A nanobody against a bacterial GntR-type protein, mutation by mutation

A methionine near the end of a target helix is the landmark of this site. Its flexible, nonpolar side chain lies beside a second methionine and a glutamate, so a binder meets a greasy surface and a negative charge within a very short stretch. The target is a bacterial HTH gntR-type domain-containing protein, and the sequence shown may be just one domain of it.

Target sequence: MEFREQQAIYLQIAEYVCEQILLKQWPLNAKVLSIRDLAVMMEVNPNTVQRAYDFLQQREIIVNKRGVGYFVAEGAIAKVIALRREQFIEHELPVFFRNVYLLKMPLEEIQARYNQFIDDNFKEK

Starting nanobody (VHH): QLQLVESGGGLVQAGGSMRLSCAASRNILVAILGWHRQAPGKQRELVAKIESAITDYADSVKGRFTISRDNTKNTVYLQMNSLKVEDTAVYYCAARLILKSEVYWGQGTQVTVSS

Every structure and binding effect described here is predicted by computation, not measured. Residues are numbered sequentially along each chain, with no antibody numbering scheme.

The starting design uses all three binding loops. CDR1 gathers around the landmark, target Met41, while binder Arg26 forms a salt bridge with target Glu43. CDR3 lies against target Gln12, Ile13, Tyr16, Met42 and Glu43, and CDR2 meets target Gln20, Leu23, Gln25, Asn121 and Phe122. Each trial is made on, and compared with, the working design, meaning the best one so far.

Trial 1. V30M in CDR1 and E51W in CDR2 together are predicted to impair binding. Beforehand, binder Val30 nestles against target Tyr16, Met41 and Met42, and binder Glu51 sits near the like charge of target Glu19. Afterwards the binder cannot be placed reliably. Removing a repulsion sounds helpful, but both new side chains are larger and either may fit badly. Neither is kept.

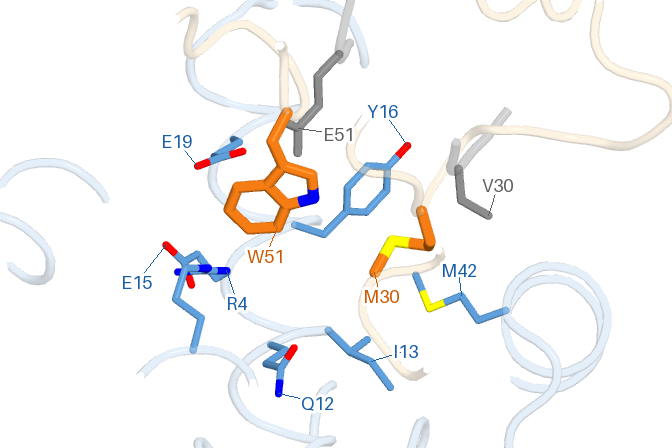
V30M and E51W near target Tyr16, Glu19 and Met42, with old side chains in gray, new ones in orange and target residues in blue. The close-ups each come from a single predicted structure, whose polar contacts are dashed; only those that persist from model to model count as bonds in the text.

Trial 2. With D56Y in CDR2 and S101P in CDR3, computed binding goes up. Binder residue 56 only grazes target Asn121 in either form, and residue 101 has no lasting contact, so the contacts do not explain the gain. Proline might stiffen CDR3, or losing a negative charge might help. Both mutations enter the working design.

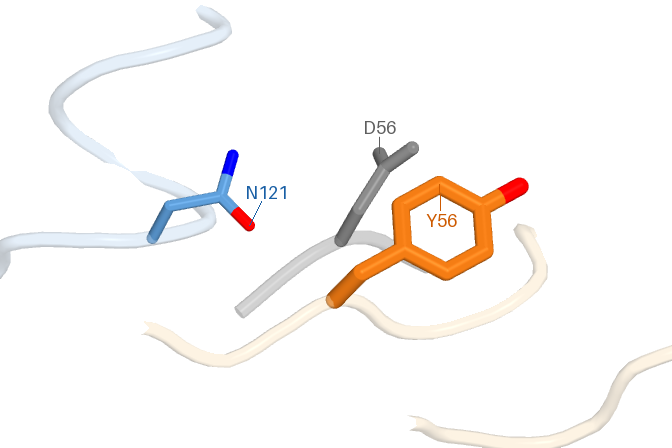
D56Y is shown with target Asn121.

Trial 3. The variant with A53H in CDR2 and I98Y in CDR3 ranks lower. Binder His53 rests on target Leu23, which the alanine only brushed, and binder Ile54 gains target Phe117. However, binder Tyr98 holds only target Tyr16, whereas the isoleucine also reached Met42. A flat ring may suit that nonpolar spot less well, though the histidine could share the blame. Both are dropped.

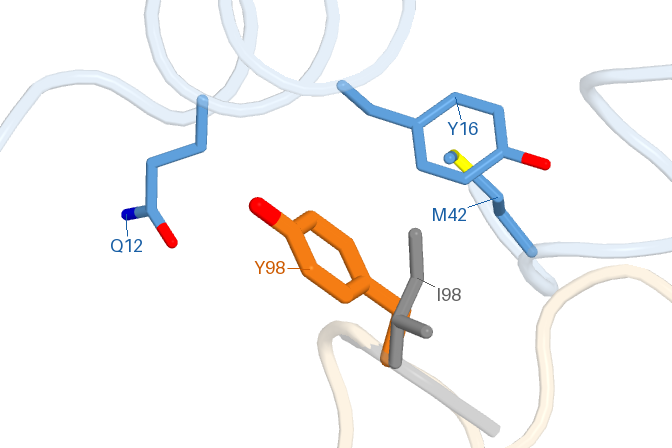
I98Y is shown with target Gln12, Tyr16 and Met42.

Trial 4. Y56R in CDR2 and L97K in CDR3 make predicted binding weaker. Binder residue 56 stays at the fringe of target Asn121. Binder Lys97 keeps the leucine's contact with target Glu43 and adds a salt bridge to it, but binder Arg26 loses its own bridge to that glutamate and its hydrogen bond to the backbone of target Met41. The new charge seems to displace an existing partner, and the working design is unchanged.

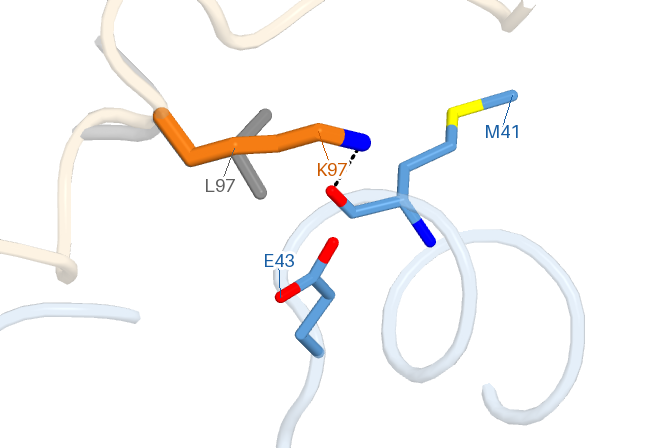
L97K appears with target Met41 and Glu43.

Trial 5. After T55A in CDR2 and K100E in CDR3, computed binding goes down sharply. In the working design, binder Thr55 lightly touches target Asn121, while binder Lys100 lies along target Glu43 and hydrogen-bonds to its backbone. The variant has no dependable bound structure. Repulsion between the two glutamates is a plausible cause, but its effect cannot be separated from the loss of the threonine. Both mutations are discarded.

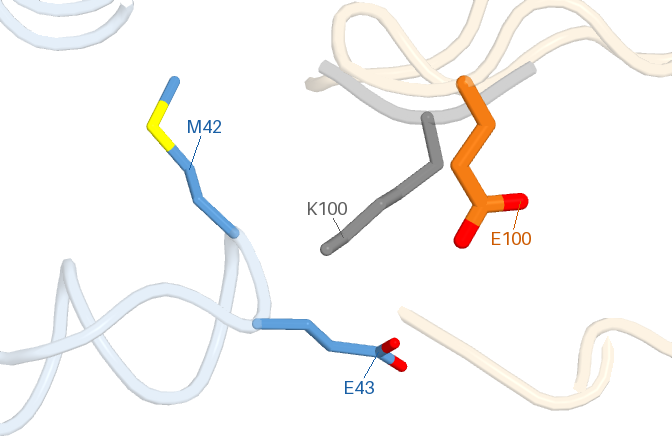
K100E appears with target Met42 and Glu43.

Trial 6. L99V, alone in CDR3, leaves predicted binding about the same. The binder's leucine contacts target Gln12, Ile13 and Met42, and the valine exchanges Ile13 for Ile9 while keeping the others. This patch appears to accept either aliphatic side chain. With no clear gain, the working design keeps leucine.

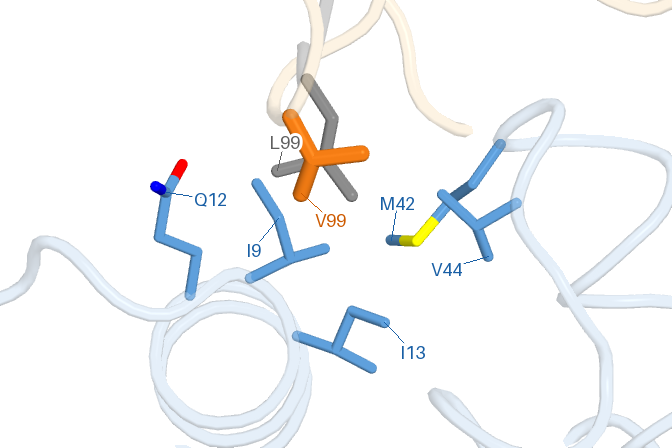
L99V is drawn among target Ile9, Gln12, Ile13, Met42 and Val44.

Trial 7. L97F in CDR3 is predicted to impair binding. Binder Leu97 leans on target Glu43, whereas the phenylalanine gives up that contact and only skims target Met41. A glutamate has nonpolar carbons that a leucine can cover, and a rigid ring may be unable to do the same here. Leucine stays.

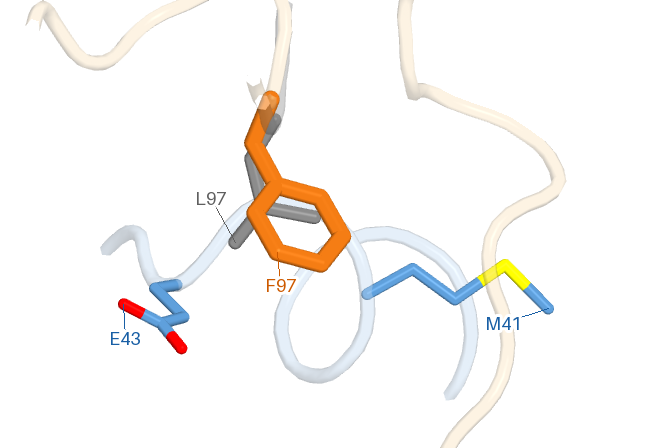
L97F is drawn with target Met41 and Glu43.

Trial 8. With I54A in CDR2, the design is predicted to bind far more weakly. Binder Ile54 sits against target Leu23 and Phe122, hydrophobic residues from distant parts of the chain. With alanine, no trustworthy placement of the binder emerges. Since this is the only mutation, nonpolar bulk at position 54 probably anchors CDR2, and a methyl group is too little. The isoleucine is retained.

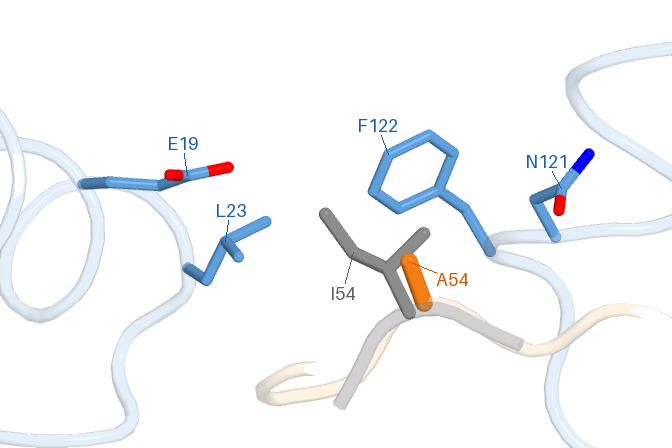
I54A is shown with target Glu19, Leu23, Asn121 and Phe122.

Trial 9. Combining L29V in CDR1 with Y57K in CDR2 gives a design that ranks higher. Binder Val29 contacts target Met41 as the leucine did, and binder Lys57 loses the tyrosine's faint touch on target Asp120. These contacts offer no clear reason for the improvement, and neither mutation can be credited alone. Both are carried forward.

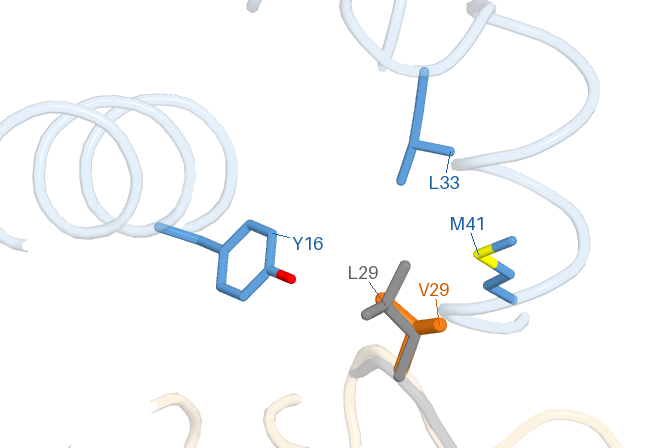
L29V is shown with target Tyr16, Leu33 and Met41.

Trial 10. V29M, at the same CDR1 position, is predicted to improve binding. Binder Met29 keeps the valine's contact with target Met41 and extends to target Leu33, while binder Arg26 now also settles against target Met41. A long, unbranched side chain seems able to follow the hydrophobic surface farther than valine can. Met29 joins the working design.

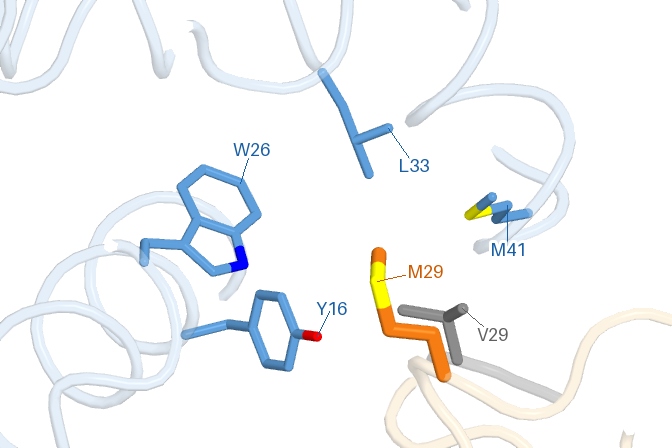
V29M appears among target Tyr16, Trp26, Leu33 and Met41.

Trial 11. With V30I in CDR1, computed binding goes down. Binder Ile30 touches target Tyr16, Met41 and Met42 just as the valine does, but binder Arg26 loses its packing against target Met41. The added carbon finds no new partner and may nudge the loop, suggesting that valine already fills the space. Val30 remains.

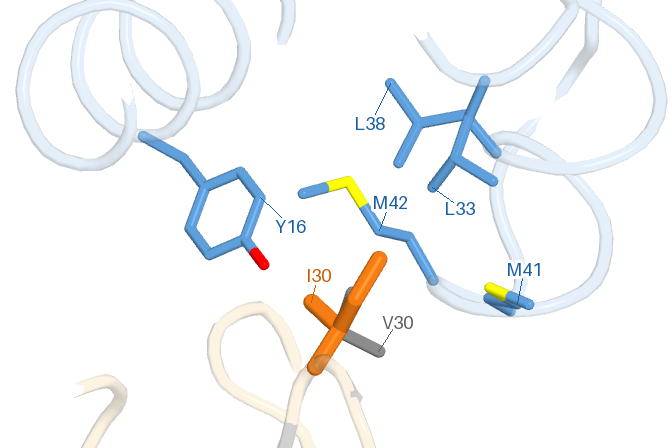
V30I appears among target Tyr16, Leu33, Leu38, Met41 and Met42.

Trial 12. The CDR2 pair I54P and T55L ranks lower. Binder Pro54 meets target Asn121 in place of Leu23 and Phe122, and binder Leu55, like the threonine, makes only glancing contacts. Binder Ala53 takes over the vacated hydrophobic patch and Lys57 hydrogen-bonds to the backbone of target Asp120, while binder Arg26 no longer packs against target Met41. The loop appears to shift without making up for what it loses, and the pair is set aside.

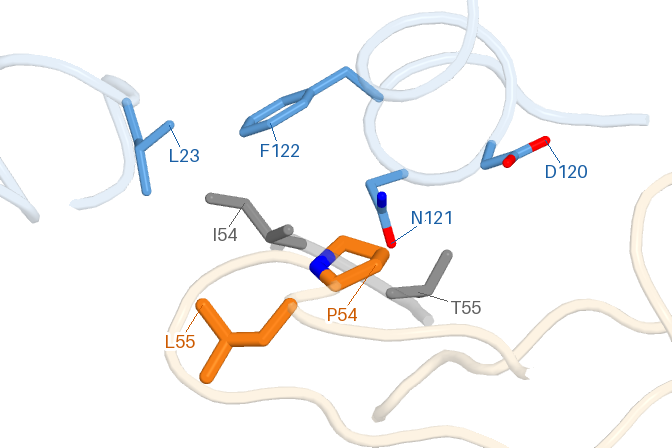
I54P and T55L are drawn with target Leu23, Asp120, Asn121 and Phe122.

Trial 13. M29I in CDR1 with I54V in CDR2 makes predicted binding much weaker. Binder Ile29 keeps target Met41 but falls short of Leu33, and binder Arg26 loses its packing on that methionine. Binder Val54 still covers target Leu23 and Phe122 and adds Asn121. The visible losses are in CDR1, which casts suspicion on M29I, although the pair does not isolate it. Neither is adopted.

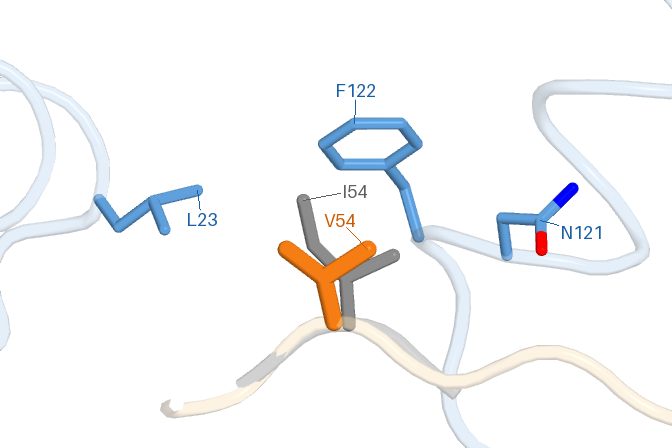
I54V is drawn with target Leu23, Asn121 and Phe122.

Trial 14. S52T and T55N, both in CDR2, are predicted to impair binding. Binder Ser52 hydrogen-bonds to target Gln20, whereas Thr52 merely brushes target Glu19 and Gln20, and binder Ile54 slips off target Leu23. In return, binder Asn55 gains a backbone hydrogen bond to target Asn121, binder Leu99 reaches target Val44, and binder Glu51 is no longer near target Glu19. The losses apparently outweigh these gains, and the working design stands.

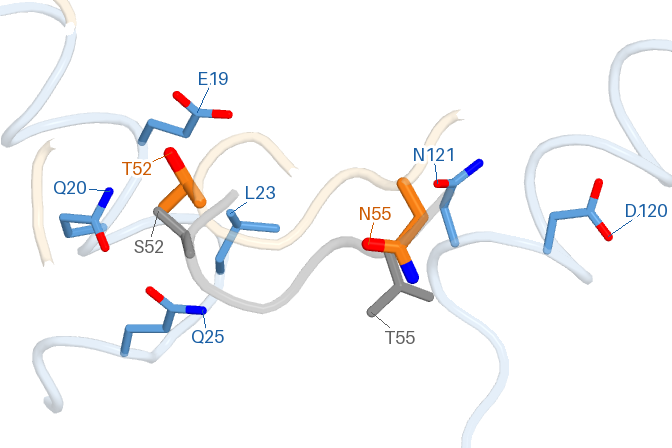
S52T and T55N are shown with target Glu19, Gln20, Leu23 and Asn121.

Trial 15. With A31F in CDR1 and L99V in CDR3, the design is predicted to bind more tightly. Binder residue 31 has no consistent target contact before or after, and binder Val99 keeps target Gln12 and Met42 while losing Ile13. Elsewhere, binder Leu97 gains target Met42, and binder framework residue Asp59 forms a salt bridge with target Arg113, though binder Lys62 also brings a like charge near that arginine. L99V alone changes little in trial 6, so Phe31 may act indirectly by reshaping the loops, perhaps together with the valine. Both mutations are kept.

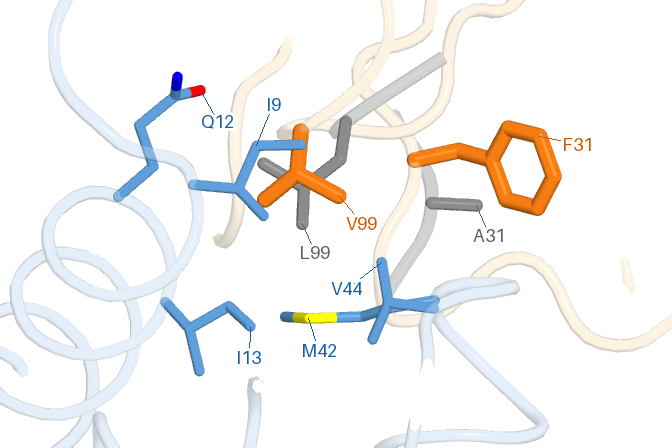
L99V and A31F are shown with target Ile9, Gln12, Ile13, Met42 and Val44.

Trial 16. I54V by itself in CDR2 ranks about level with the working design. Binder Ile54 now contacts target Leu23, Phe117, Asn121 and Phe122, and the valine retains Leu23 and Phe117. A smaller branched side chain seems sufficient here. That points further toward M29I as the trouble in trial 13, although the surrounding design differs. Ile54 stays.

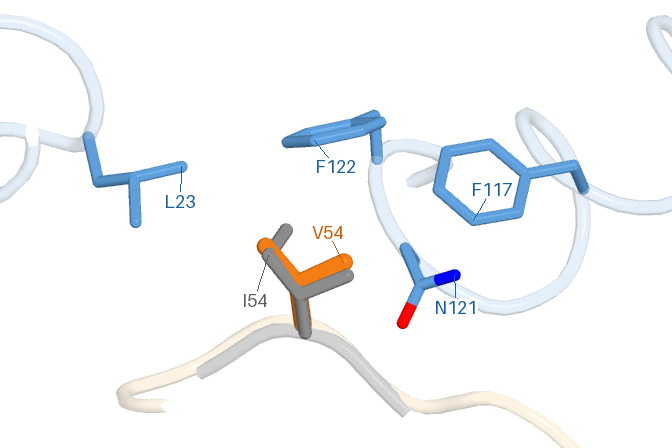
I54V appears with target Leu23, Phe117, Asn121 and Phe122.

Trial 17. R26N in CDR1 and T55H in CDR2 send computed binding far down. Binder Asn26 has neither the arginine's salt bridge to target Glu43 nor its hydrogen bond to the backbone of target Met41. Binder Thr55, which by now hydrogen-bonds to target Asn121, becomes a histidine that hardly engages the target. Binder Ile54 also loses target Leu23 and Phe117, and binder Tyr56 loses Phe117 too. New contacts, including a hydrogen bond from binder Ser52 to target Glu19, do not appear to compensate. Either mutation could account for much of the fall, and both are rejected.

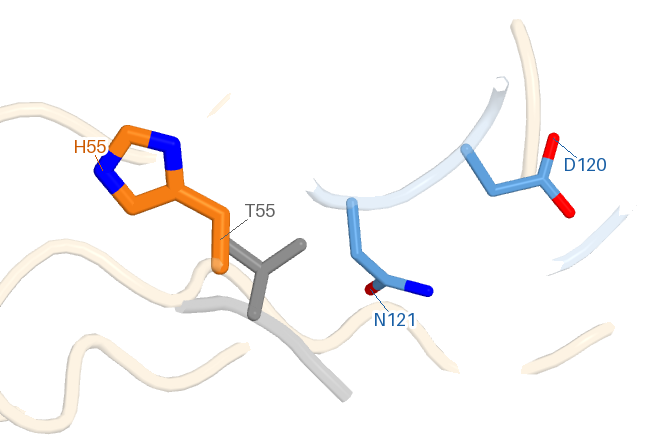
T55H appears with target Asp120 and Asn121.

Trial 18. The variant carrying N27Y and V30W in CDR1 ranks far lower. Binder Tyr27 contacts target Met41 as the asparagine does, and binder Trp30 adds target Trp26, Leu33 and Leu38 to the valine's partners. Yet binder Met29 leaves target Met41 for Tyr16 and Trp26, and binder Ile54 loses target Leu23 and Phe117, with binder Ala53 picking up the leucine. The large rings probably gain their contacts by pushing the rest of the interface out of position. Neither is kept.

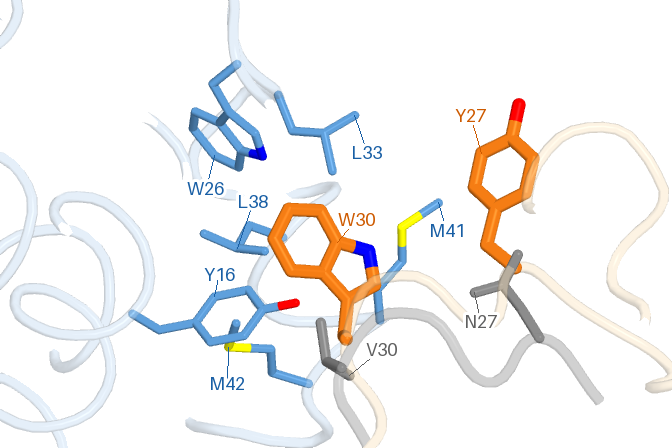
V30W and N27Y are drawn among target Tyr16, Trp26, Leu33, Leu38, Met41 and Met42.

The best design overall is the one from trial 15. It differs from the start by L29M, A31F, D56Y, Y57K, L99V and S101P, ranks far higher, and has a confidently predicted interface.

Final sequence: QLQLVESGGGLVQAGGSMRLSCAASRNIMVFILGWHRQAPGKQRELVAKIESAITYKADSVKGRFTISRDNTKNTVYLQMNSLKVEDTAVYYCAARLIVKPEVYWGQGTQVTVSS

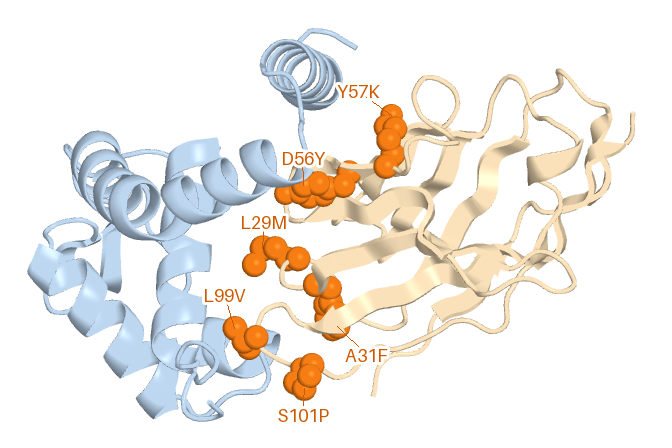
The whole final complex shows the target in pale blue and the binder in pale orange, with side chains that differ from the start as orange spheres.

The predictions favor a binder that covers two hydrophobic patches with closely sized side chains. Around target Tyr16, Leu33, Met41 and Met42, they favor a long, flexible methionine at binder position 29 and a compact valine at 30, supported by aliphatic CDR3 residues: leucine at 97, isoleucine at 98, and leucine or valine at 99. Against target Leu23, Phe117 and Phe122, binder position 54 does best with a branched hydrophobic residue, isoleucine or valine.

Polar contacts border these patches. Binder Arg26 and Lys100 engage target Glu43, binder Ser52 bonds to target Gln20, and binder Thr55 bonds to target Asn121. The predictions favor keeping them, though each is changed only alongside another mutation. Binder Phe31, Tyr56, Lys57 and Pro101 also arrive in paired mutations, so their individual value is uncertain.

The changes to avoid, as modelled, are extra bulk at binder position 30, alanine at 54 and phenylalanine at 97. Paired trials also caution against proline at 54, a negative charge beside target Glu43, and a new positive charge that competes with binder Arg26. On this target, a new contact has to be weighed against the ones it displaces.